The target is a Cro/CI family transcriptional regulator from Streptococcus.

Target sequence: MIGDTILFERTRLGMTQEKLSDYLHLTKATISKWENNQAKPDIDYLILMAKLFDMTLDELVGFQKTLTDSERGHLFEQLRGQIDQQNGTEFFHNIQDLAKHYINDNKTLLLLVQLVLSNPAQIDSNPWSLELINRIISKTTVESELQSAIMLKVVILFQQKKYDDIIALYQNRPYKLGEELFLANSFAAKGETEQAKQVLQVEIYQQILLICQYLLSLTAFECPERQEFILERLENLMATFDLKKLHPNTAISSYYSLACYFAESQPQKAISYLNQLAEATRNLLKQFELHGDSFFDAIDPWLQQLPTGIQPPTNSQILIQRVIALFHSPQFQYLQQEKSFQAQLAALKKLEKEISDEH

Starting binder: MDLFDFLQKVFKKLADSDGSDPKKKKRKKKNIKKLEQLIALFFMVDFFGPNSIGVFLLVPAMVDELAEEVNEDEKEEKEE

Structure prediction before any mutation:
């Protein structure tokens, strides 16, 4: 509250309310009303007090231009929790109102646009999203903000089926240059070995997960024989980096696709993949957050800085229900008679009940 | 309705459809394959980190494409 700041700064300077009122050519009563938050100073008095207190106007009025990364992560968690409490149109309107408070905080605005795009309303939100995105592109001097804004714009272009615009945008994209190697070796040259290690582990972590996403997406463009080849590469990558434990969401997705591919041709192999899917689900429930492991022992500090936080955007009850729904997929109709399939399904339903009873 | 619940609803509707006609049976198999891909991508991108934003948002566009194909099948069914 501005009144608390006026009281503190006046007192720090050794001024009585009467002395401050004399300086400003006002009454003591006016100063008292300001300090008790019963009235607000005009802008001219704010400027005079900012000069007197040797502070910016922003400091005097308590204007916080941007959220810290921690505050932004908390805001994201709060907003994710509200999604189930509101329909998409109500959520969109609440985000629009919230964005007015953060109009000068590009990182927060990008987060808000992402939430809107993830949770579509019945009303077309794209004009609002594009207005904010284009504003950020035009004003930002921060490369990561620019890259994020452009990615969100590409999402909207894709939703609008403007595929030629996306292709043109990326026709001269730069090759990946391996700049993280120079960064890591620069830290090492300065004797900062732990930071050098962190740079490389973070890059490996992100690239492994992206490769898994690209392998699954590539199957859509390939004949069945090529699909099997791609899925075998995906399985080997998951085993190499222990993704069932490191990033169970990727493992769940990958094993679902593998199980679907083999469900009719090799039912026992498909069941083996569903057992791996269930194991990944249990690992996610044991540690319901992003984390490193014995190989990735330097990534946890970087994970703590993520703007979306380190916890899933869902909860354990919803997750287990969704996994059980996967077992009821029509592709698995020929597996329903198998004892090992039914045993795993029963184990998951028991786990679902245990989660429900704890709440 | 969240996206996963919508995908499951479409999946049940597609699975319950009559596939005795050879043309409809082929389209049903194609649409089921697209749906299983969308479900797999949903789990992968639901919780990934800062570099997955583009892949995370691709799923809704592919759902729209699937809905268009289902509507096209309904038009062909009425014309038969």
């Amino acid at each position: 509250m501005i009144g608390d700041t006026i009281l503190f700064e006046r007192t720090r300077l050794g001024m009585t309310q009467e002395k401050l009122s004399d300086y400003l050519h006002l009454t003591k009563a006016t100063i008292s009303k300001w300090e008790n938050n019963q009235a607000k100073p005009d802008i001219d008095y704010l400027i005079l007090m900012a000069k007197l207190f040797d502070m910016t106007l922003d400091e005097l009025v308590g204007f916080q231009k941007t959220l810290t990364d921690s505050e932004r992560g908390h805001l994201f968690e709060q907003l994710r929790g509200q999604i189930d409490q509101q329909n998409g149109t109500e959520f969109f309107h609440n985000i629009q109102d919230l964005a007015k408070h953060y109009i000068n905080d590009n990182k927060t605005l990008l987060l808000l646009v992402q939430l809107v795009l993830s949770n579509p309303a019945q009303i077309d939100s794209n004009p609002w999203s594009l207005e904010l995105i284009n504003r950020i592109i035009s004003k930002t001097t921060v490369e990561s903000e620019l890259q994020s804004a452009i990615m969100l714009k590409v999402v909207i272009l894709f939703q609008q089926k403007k595929y030629d615009d996306i292709i043109a945008l990326y026709q001269n994209r730069p090759y990946k240059l391996g700049e993280e190697l120079f960064l890591a070796n620069s830290f090492a040259a300065k004797g900062e070995t732990e930071q050098a290690k962190q740079v490389l582990q973070v890059e490996i972590y992100q690239q492994i997960l992206l490769i898994c996403q690209y392998l699954l997406s590539l199957t859509a463009f390939e004949c069945p024989e090529r699909q099997e080849f791609i899925l075998e590469r995906l399985e080997n990558l998951m085993a190499t980096f222990d993704l069932k434990k490191l990033h169970p969401n990727t493992a769940i997705s990958s094993y679902y696709s593998l199980a679907c591919y083999f469900a009719e041709s090799q039912p026992q192999k498909a069941i083996s993949y569903l057992n791996q899917l269930a194991e990944a689900t249990r690992n996610l429930l044991k540690q319901f957050e992003l984390h490193g492991d014995s190989f990735f022992d330097a990534i946890d500090p970087w994970l703590q800085q993520l703007p979306t936080g380190i916890q899933p955007p869902t909860n354990s009850q919803i997750l287990i229900q969704r996994v059980i729904a996967l077992f009821h997929s029509p592709q698995f109709q020929y597996l329903q008679q198998e004892k090992s399939f039914q045993a795993q399904l029963a184990a998951l339903k028991k786990l679902e009940k245990e989660i429900s009873d704890e709440h | 309705m969240d996206l996963f619940d919508f995908l499951q609803k479409v999946f049940k509707k597609l699975a319950d459809s009559d596939g005795s006609d050879p043309k409809k049976k082929k389209r049903k198999k194609k649409n089921i394959k697209k749906l299983e891909q969308l479900i797999a991508l949903f789990f992968m991108v639901d919780f990934f980190g800062p570099n997955s934003i583009g892949v995370f948002l691709l799923v809704p566009a592919m759902v729209d494409e699937l809905a268009e194909e289902v509507n096209e099948d309904e038009k062909e069914e009425k014309e038969e």

All structures and effects on binding described here come from computer prediction, not from laboratory experiments.

The first step puts histidine in place of both Glu36 and Met44 in the binder's second helix. The starting design, which serves as the parent, has no reliable placement on the target, so neither residue has known partners. The variant is predicted to bind worse. It is also unplaced, leaving no contacts to explain why.

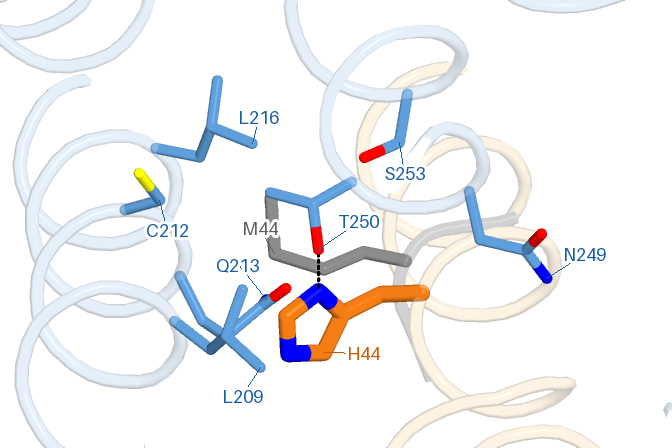
Histidine in place of Met44 (old side chain gray, new orange), with target Leu209, Gln213, Thr250 and Ser253 in blue. In every panel, a dashed line is a polar contact in that particular model; a bond that most other predictions lack is treated as absent in the text.

The next step tries tyrosine in place of Phe11 in the first helix and serine in place of Val45 in the second, again without known partners. The modelled interface improves, and this becomes the parent. The binder now has a defined position, with Tyr11 against target Ser329 and Pro330 and Ser45 making no lasting contact. Either swap could be responsible.

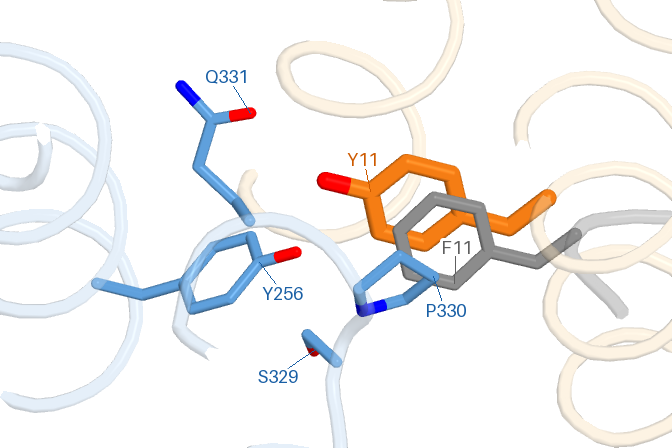
Tyrosine in place of Phe11, with target Tyr256, Ser329, Pro330 and Gln331.

Proline goes in place of Glu36, which rests on target Cys260, and glutamate in place of Asp46, which lies against target Pro313. The pair is predicted to destabilize the complex, and the parent stays. The placement becomes uncertain, possibly because proline interrupts the backbone hydrogen bonds of the second helix.

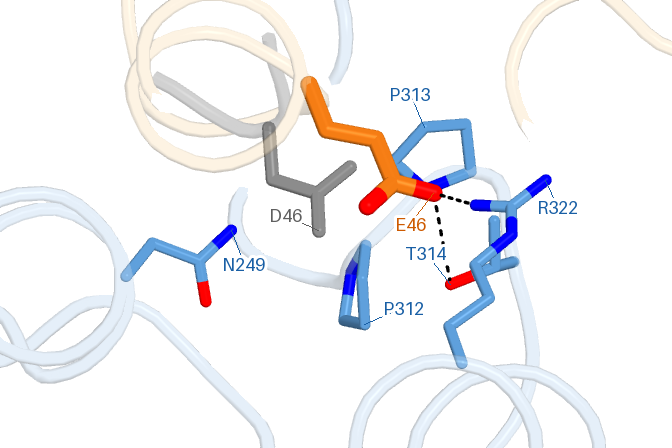
Glutamate in place of Asp46, with target Pro313, Thr314 and Arg322.

Four swaps follow: glutamate in place of Asp2, phenylalanine in place of Ile39, alanine in place of Gly54 and tryptophan in place of Phe56. Asp2 forms a salt bridge with target Arg322, Ile39 leans on target Tyr256, and the third-helix residues Gly54 and Phe56 graze target Met151 and Gln114/Ser118, respectively. The result is expected to be a weaker binder and is dropped. No dependable pose remains. Every new side chain is larger, so crowding is conceivable.

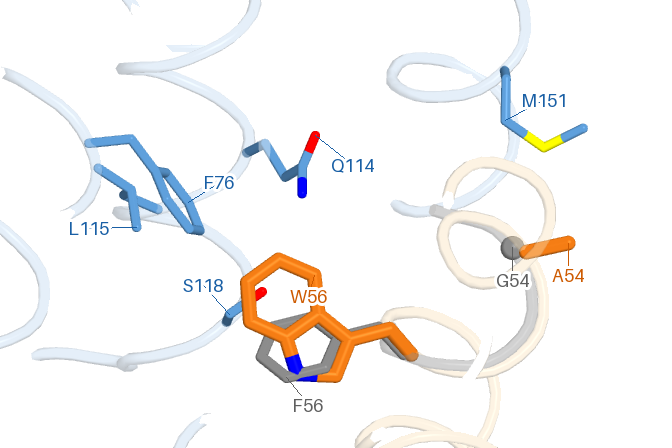
Tryptophan in place of Phe56 and alanine in place of Gly54, with target Gln114, Ser118 and Met151.

Another step puts aspartate in place of Gln8, methionine in place of Phe43, and leucine in place of both Asn51 and Ile53. On the target, Gln8 brushes Ala325 and Leu326, Asn51 meets Leu210, and Ile53 meets Met151. Phe43 sits among target Ile252, Ser253, Arg322 and Leu326, with a backbone hydrogen bond to Asn249. By the model, this variant is less likely to bind, so it is set aside. Its position is unresolved, and no single swap can be blamed.

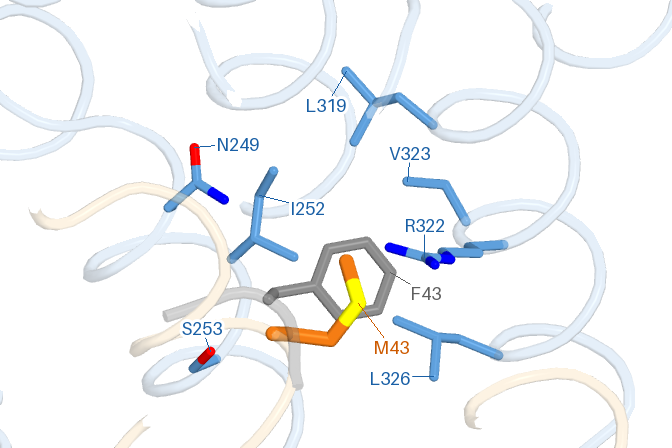
Methionine in place of Phe43, with target Asn249, Ile252, Arg322 and Leu326.

Next come glutamine in place of Leu41, which touches target Leu216, and tryptophan in place of Phe47, a loop residue against target His247. Together they are predicted to stabilize the complex, and both are kept. Gln41 hydrogen bonds to target Ser217. Trp47 spreads across target Asn249, Leu284, Glu289, Leu290 and Gln311 to Pro313, and hydrogen bonds to the Gln311 backbone. The larger ring, with its NH donor, plausibly suits this stretch of target loops.

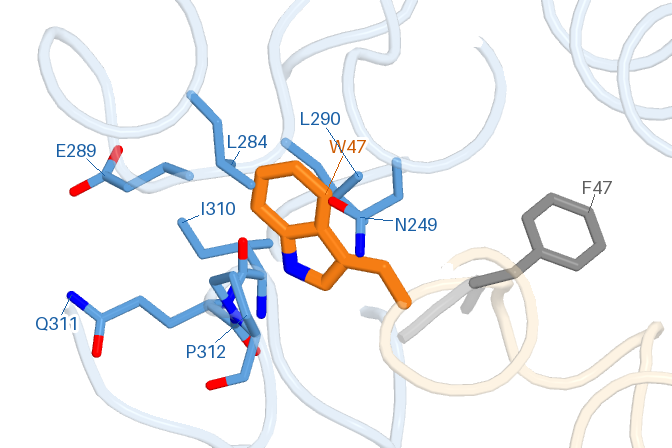
Tryptophan in place of Phe47, with target Asn249, Leu284, Leu290, Gln311 and Pro312.

Lysine is tried in place of Glu36, now against target Cys260 and Gln331, with methionine in place of Phe42, which lies on target Arg322. The modelled interface deteriorates sharply, and neither swap is kept. Lys36 only skims target Tyr256 and Gln331, and Met42 has no stable partner. An aromatic face pairs well with arginine, so losing the ring may matter, as may the changed fit at position 36.

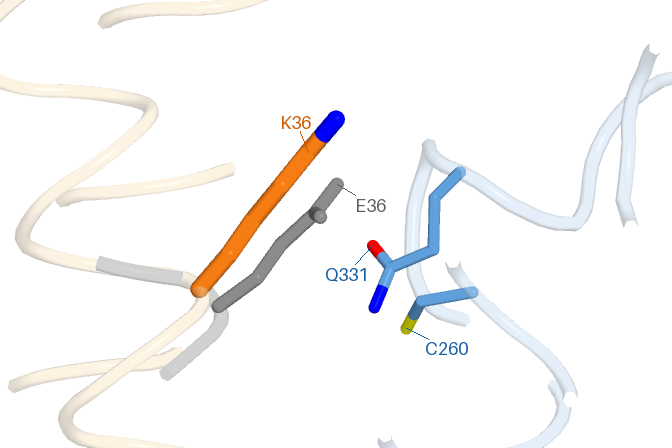
Lysine in place of Glu36, with target Cys260 and Gln331.

In the first helix, glutamine goes in place of Phe4, which covers target Arg322, Ala325 and Leu326, and aspartate in place of Gln8, at the edge of that patch. This design is predicted to bind much worse and is discarded. It cannot be placed reliably. The likely cost is nonpolar cover for the alanine and leucine, though Asp8, now in its second losing variant, may contribute.

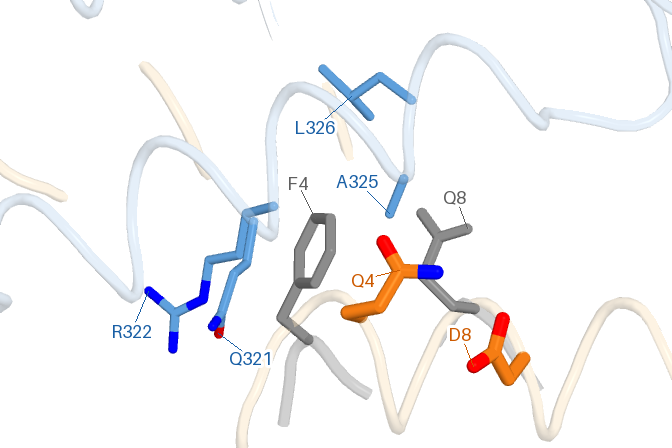
Glutamine in place of Phe4 and aspartate in place of Gln8, laid onto the parent's pose, with target Arg322, Ala325 and Leu326.

The following step has methionine in place of Gln37, which hydrogen bonds to the backbone of target Leu216, and lysine in place of Phe42, the ring on target Arg322. A weaker binder is expected, so the parent stands. Met37 only grazes target Leu216, Ser217 and Ala220, while Lys42 makes no lasting contact. As with methionine at position 42, the lost packing on arginine is a plausible cause.

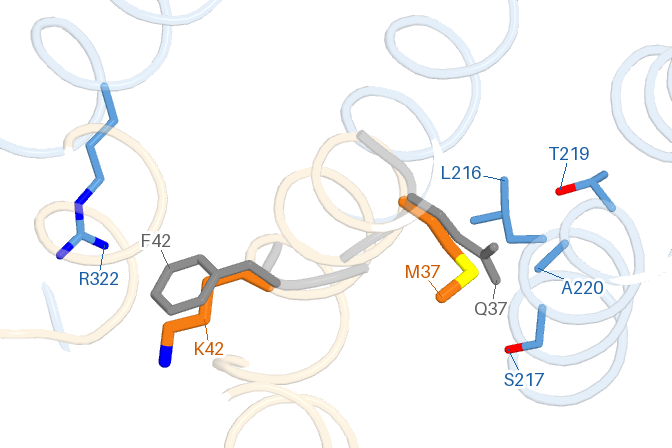
Methionine in place of Gln37 and lysine in place of Phe42, with target Leu216, Ser217, Ala220 and Arg322.

Then come tryptophan in place of Met44, glutamate in place of Asp46, tyrosine in place of Gly54 and glutamine in place of Pro60. On the target, Met44 touches Gln213, Thr250 and Ser253, and Asp46 pairs with Arg80 and Arg322. Gly54 is just within reach of target Met151, and Pro60 rests on Ser118 and Pro120. The variant is predicted to bind better and becomes the parent.

Trp44 extends to target Leu209 and Leu210, hydrogen bonding to Thr250 and the Leu209 backbone. Tyr54 covers target Met151 and Leu152 and hydrogen bonds to Ser148. Glu46 keeps the bridge to target Arg322, and Gln60 bonds to the backbone of target Leu117. Added nonpolar burial and hydrogen bonds probably share the credit.

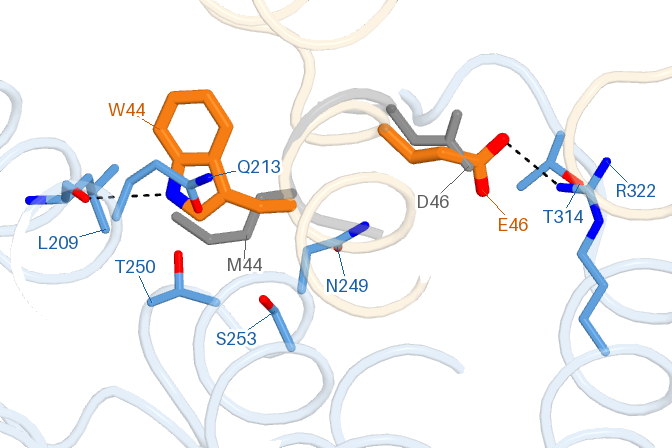
Tryptophan in place of Met44 and glutamate in place of Asp46, with target Leu209, Gln213, Thr250 and Arg322.

Alanine goes in place of Phe43, set against target Ile252, Arg322 and Leu326, and asparagine in place of Gln60, the partner of target Leu117. The model finds binding far less likely, and the parent is retained. Neither shorter residue holds a contact, and the binder's Trp44 loses target Leu209. Alanine probably leaves a nonpolar pocket empty, while asparagine may fall short of the target backbone.

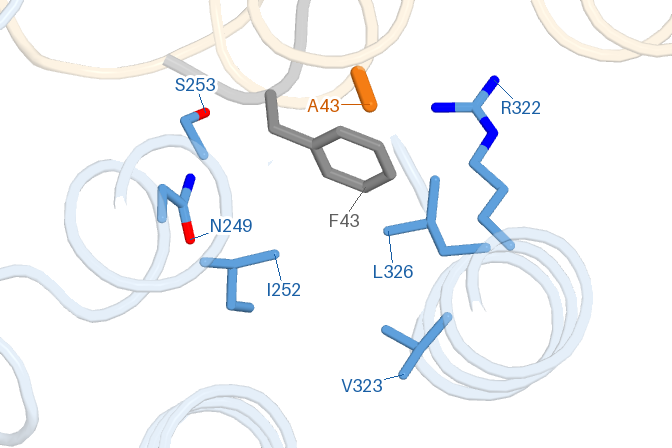
Alanine in place of Phe43, with target Ile252, Arg322 and Leu326.

The next step places serine in place of Ala15, leucine in place of both Ser17 and Gln37, and isoleucine in place of Ala61. On the target, Ala15 touches Pro330, Gln37 now only brushes Leu216 and Ser217, and Ala61 meets Phe158. Ser17, in a loop, has no regular partner. This is expected to be a stronger binder, and all four swaps carry forward. Leu37 settles on target Leu216, and Ile61 spans target Val155, Phe158 and Gln159. Since Ser15 and Leu17 add no contacts, that hydrophobic packing is the likeliest explanation.

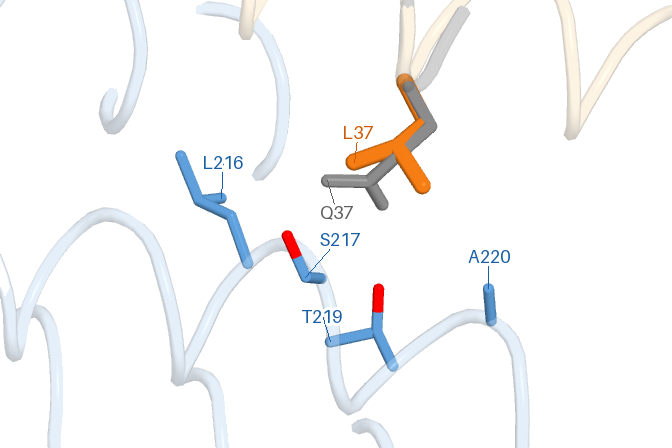
Leucine in place of Gln37, with target Leu216, Ser217 and Ala220.

Serine is tried in place of both Phe43 and Ile61, with leucine in place of Gly49 and isoleucine in place of Tyr54. Phe43 and Ile61 hold the contacts just described, Gly49 skims target Leu306 from a loop, and Tyr54 covers target Met151 and Leu152. The swaps are predicted to destabilize the complex greatly and are dropped. Ser43 loses target Ile252, Arg322 and Leu326, Ile54 loses Leu152, and Ser61 loses Val155. These gaps apparently outweigh Leu49's new packing on target Tyr205 and Leu290 and Ser61's hydrogen bond to target Gln159.

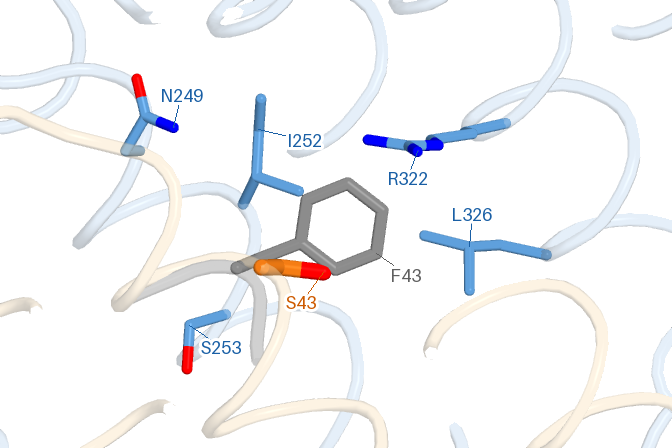
Serine in place of Phe43, with target Asn249, Ile252, Ser253 and Leu326.

Arginine goes in place of Lys33, which just reaches target Gln227, and methionine in place of Leu58, which lies on target Phe158. The modelled interface is essentially unchanged, and the parent stays. Arg33 has no steady partner and Met58 only brushes target Phe158, suggesting that both positions are peripheral.

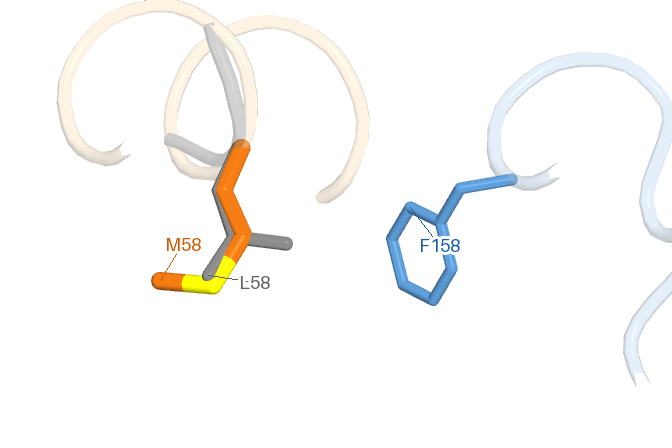
Methionine in place of Leu58, with target Phe158.

Methionine is then put in place of both Trp47, which spans target Asn249, Leu284 and Gln311 to Pro313, and Phe56, which touches target Ser118. The variant is predicted to bind about as well and is not adopted. Met47 contacts only target Leu290, and Met56 nothing consistently. The contacts do not explain why so much lost packing costs so little.

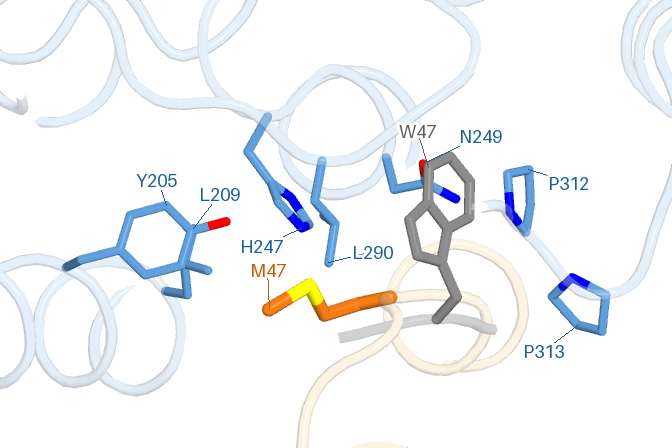
Methionine in place of Trp47, with target Asn249, Leu290, Pro312 and Pro313.

A further step has alanine in place of Ser15, isoleucine in place of Phe43, glutamine in place of Trp44 and glycine in place of Asn51. On the target, Ser15 touches Pro330, Phe43 fills the Ile252/Leu326 pocket, Trp44 lies along Leu209, Leu210, Gln213 and Thr250, and Asn51 meets Leu210. By the model it is about as likely to bind, and the parent remains. Gly51 loses its contact, but Ala15 keeps its own, Ile43 still reaches target Ile252 and Leu326, and Gln44 hydrogen bonds to target Thr250 and the Leu209 backbone. Preserving those roles may be enough.

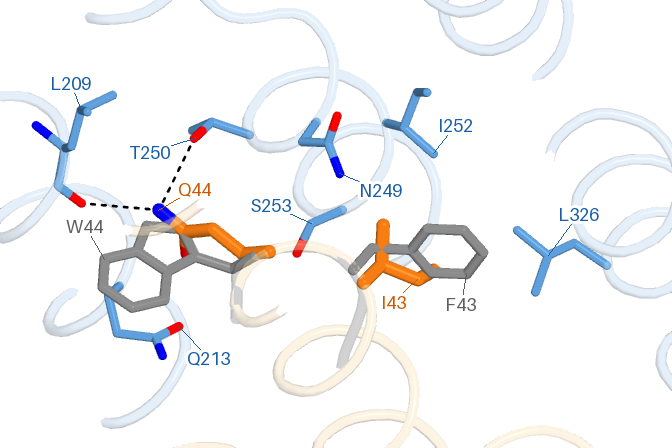
Glutamine in place of Trp44 and isoleucine in place of Phe43, with target Leu209, Thr250, Ile252 and Leu326.

The best design overall is the parent that gained Ser15, Leu17, Leu37 and Ile61. It has a confidently modelled interface and is predicted to bind far better than the start.

Final binder: MDLFDFLQKVYKKLSDLDGSDPKKKKRKKKNIKKLELLIAQFFWSEWFGPNSIYVFLLVQIMVDELAEEVNEDEKEEKEE

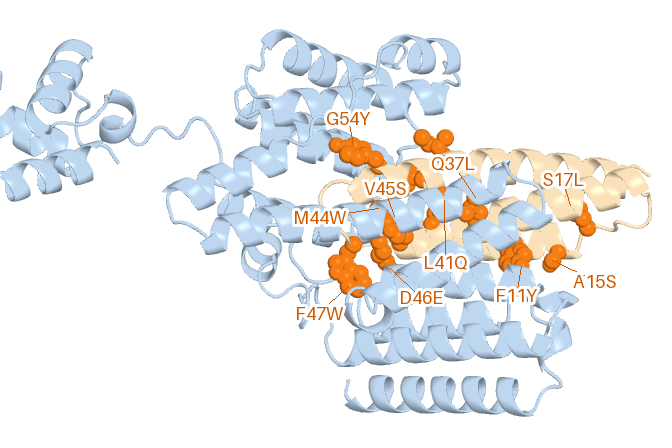
The final complex, with the target pale blue, the binder pale orange and side chains that differ from the start as orange spheres.

For this target, the predictions favor a large hydrophobic residue at binder position 43, phenylalanine or isoleucine, against target Ile252 and Leu326. Position 44 suits a side chain that can hydrogen bond to the target's Leu209 backbone, such as tryptophan or glutamine. Target Arg322 is best served by the binder's Phe4 and Phe42 rings and acidic residues at 2 and 46. Loop position 47 takes tryptophan or methionine.

Further out, the favored designs put Tyr11 on target Pro330, Leu37 on target Leu216 and Gln41 beside target Ser217. Their third helix brings Tyr54 and Ile61 to the nonpolar target surface from Met151 to Phe158, and Gln60 to the target's Leu117 backbone.

Since swaps were always tried in groups, the cautions are inferences: avoid small residues at 43, polar ones at 4, aspartate at 8, loss of the ring at 42, and histidine, proline or lysine in place of Glu36.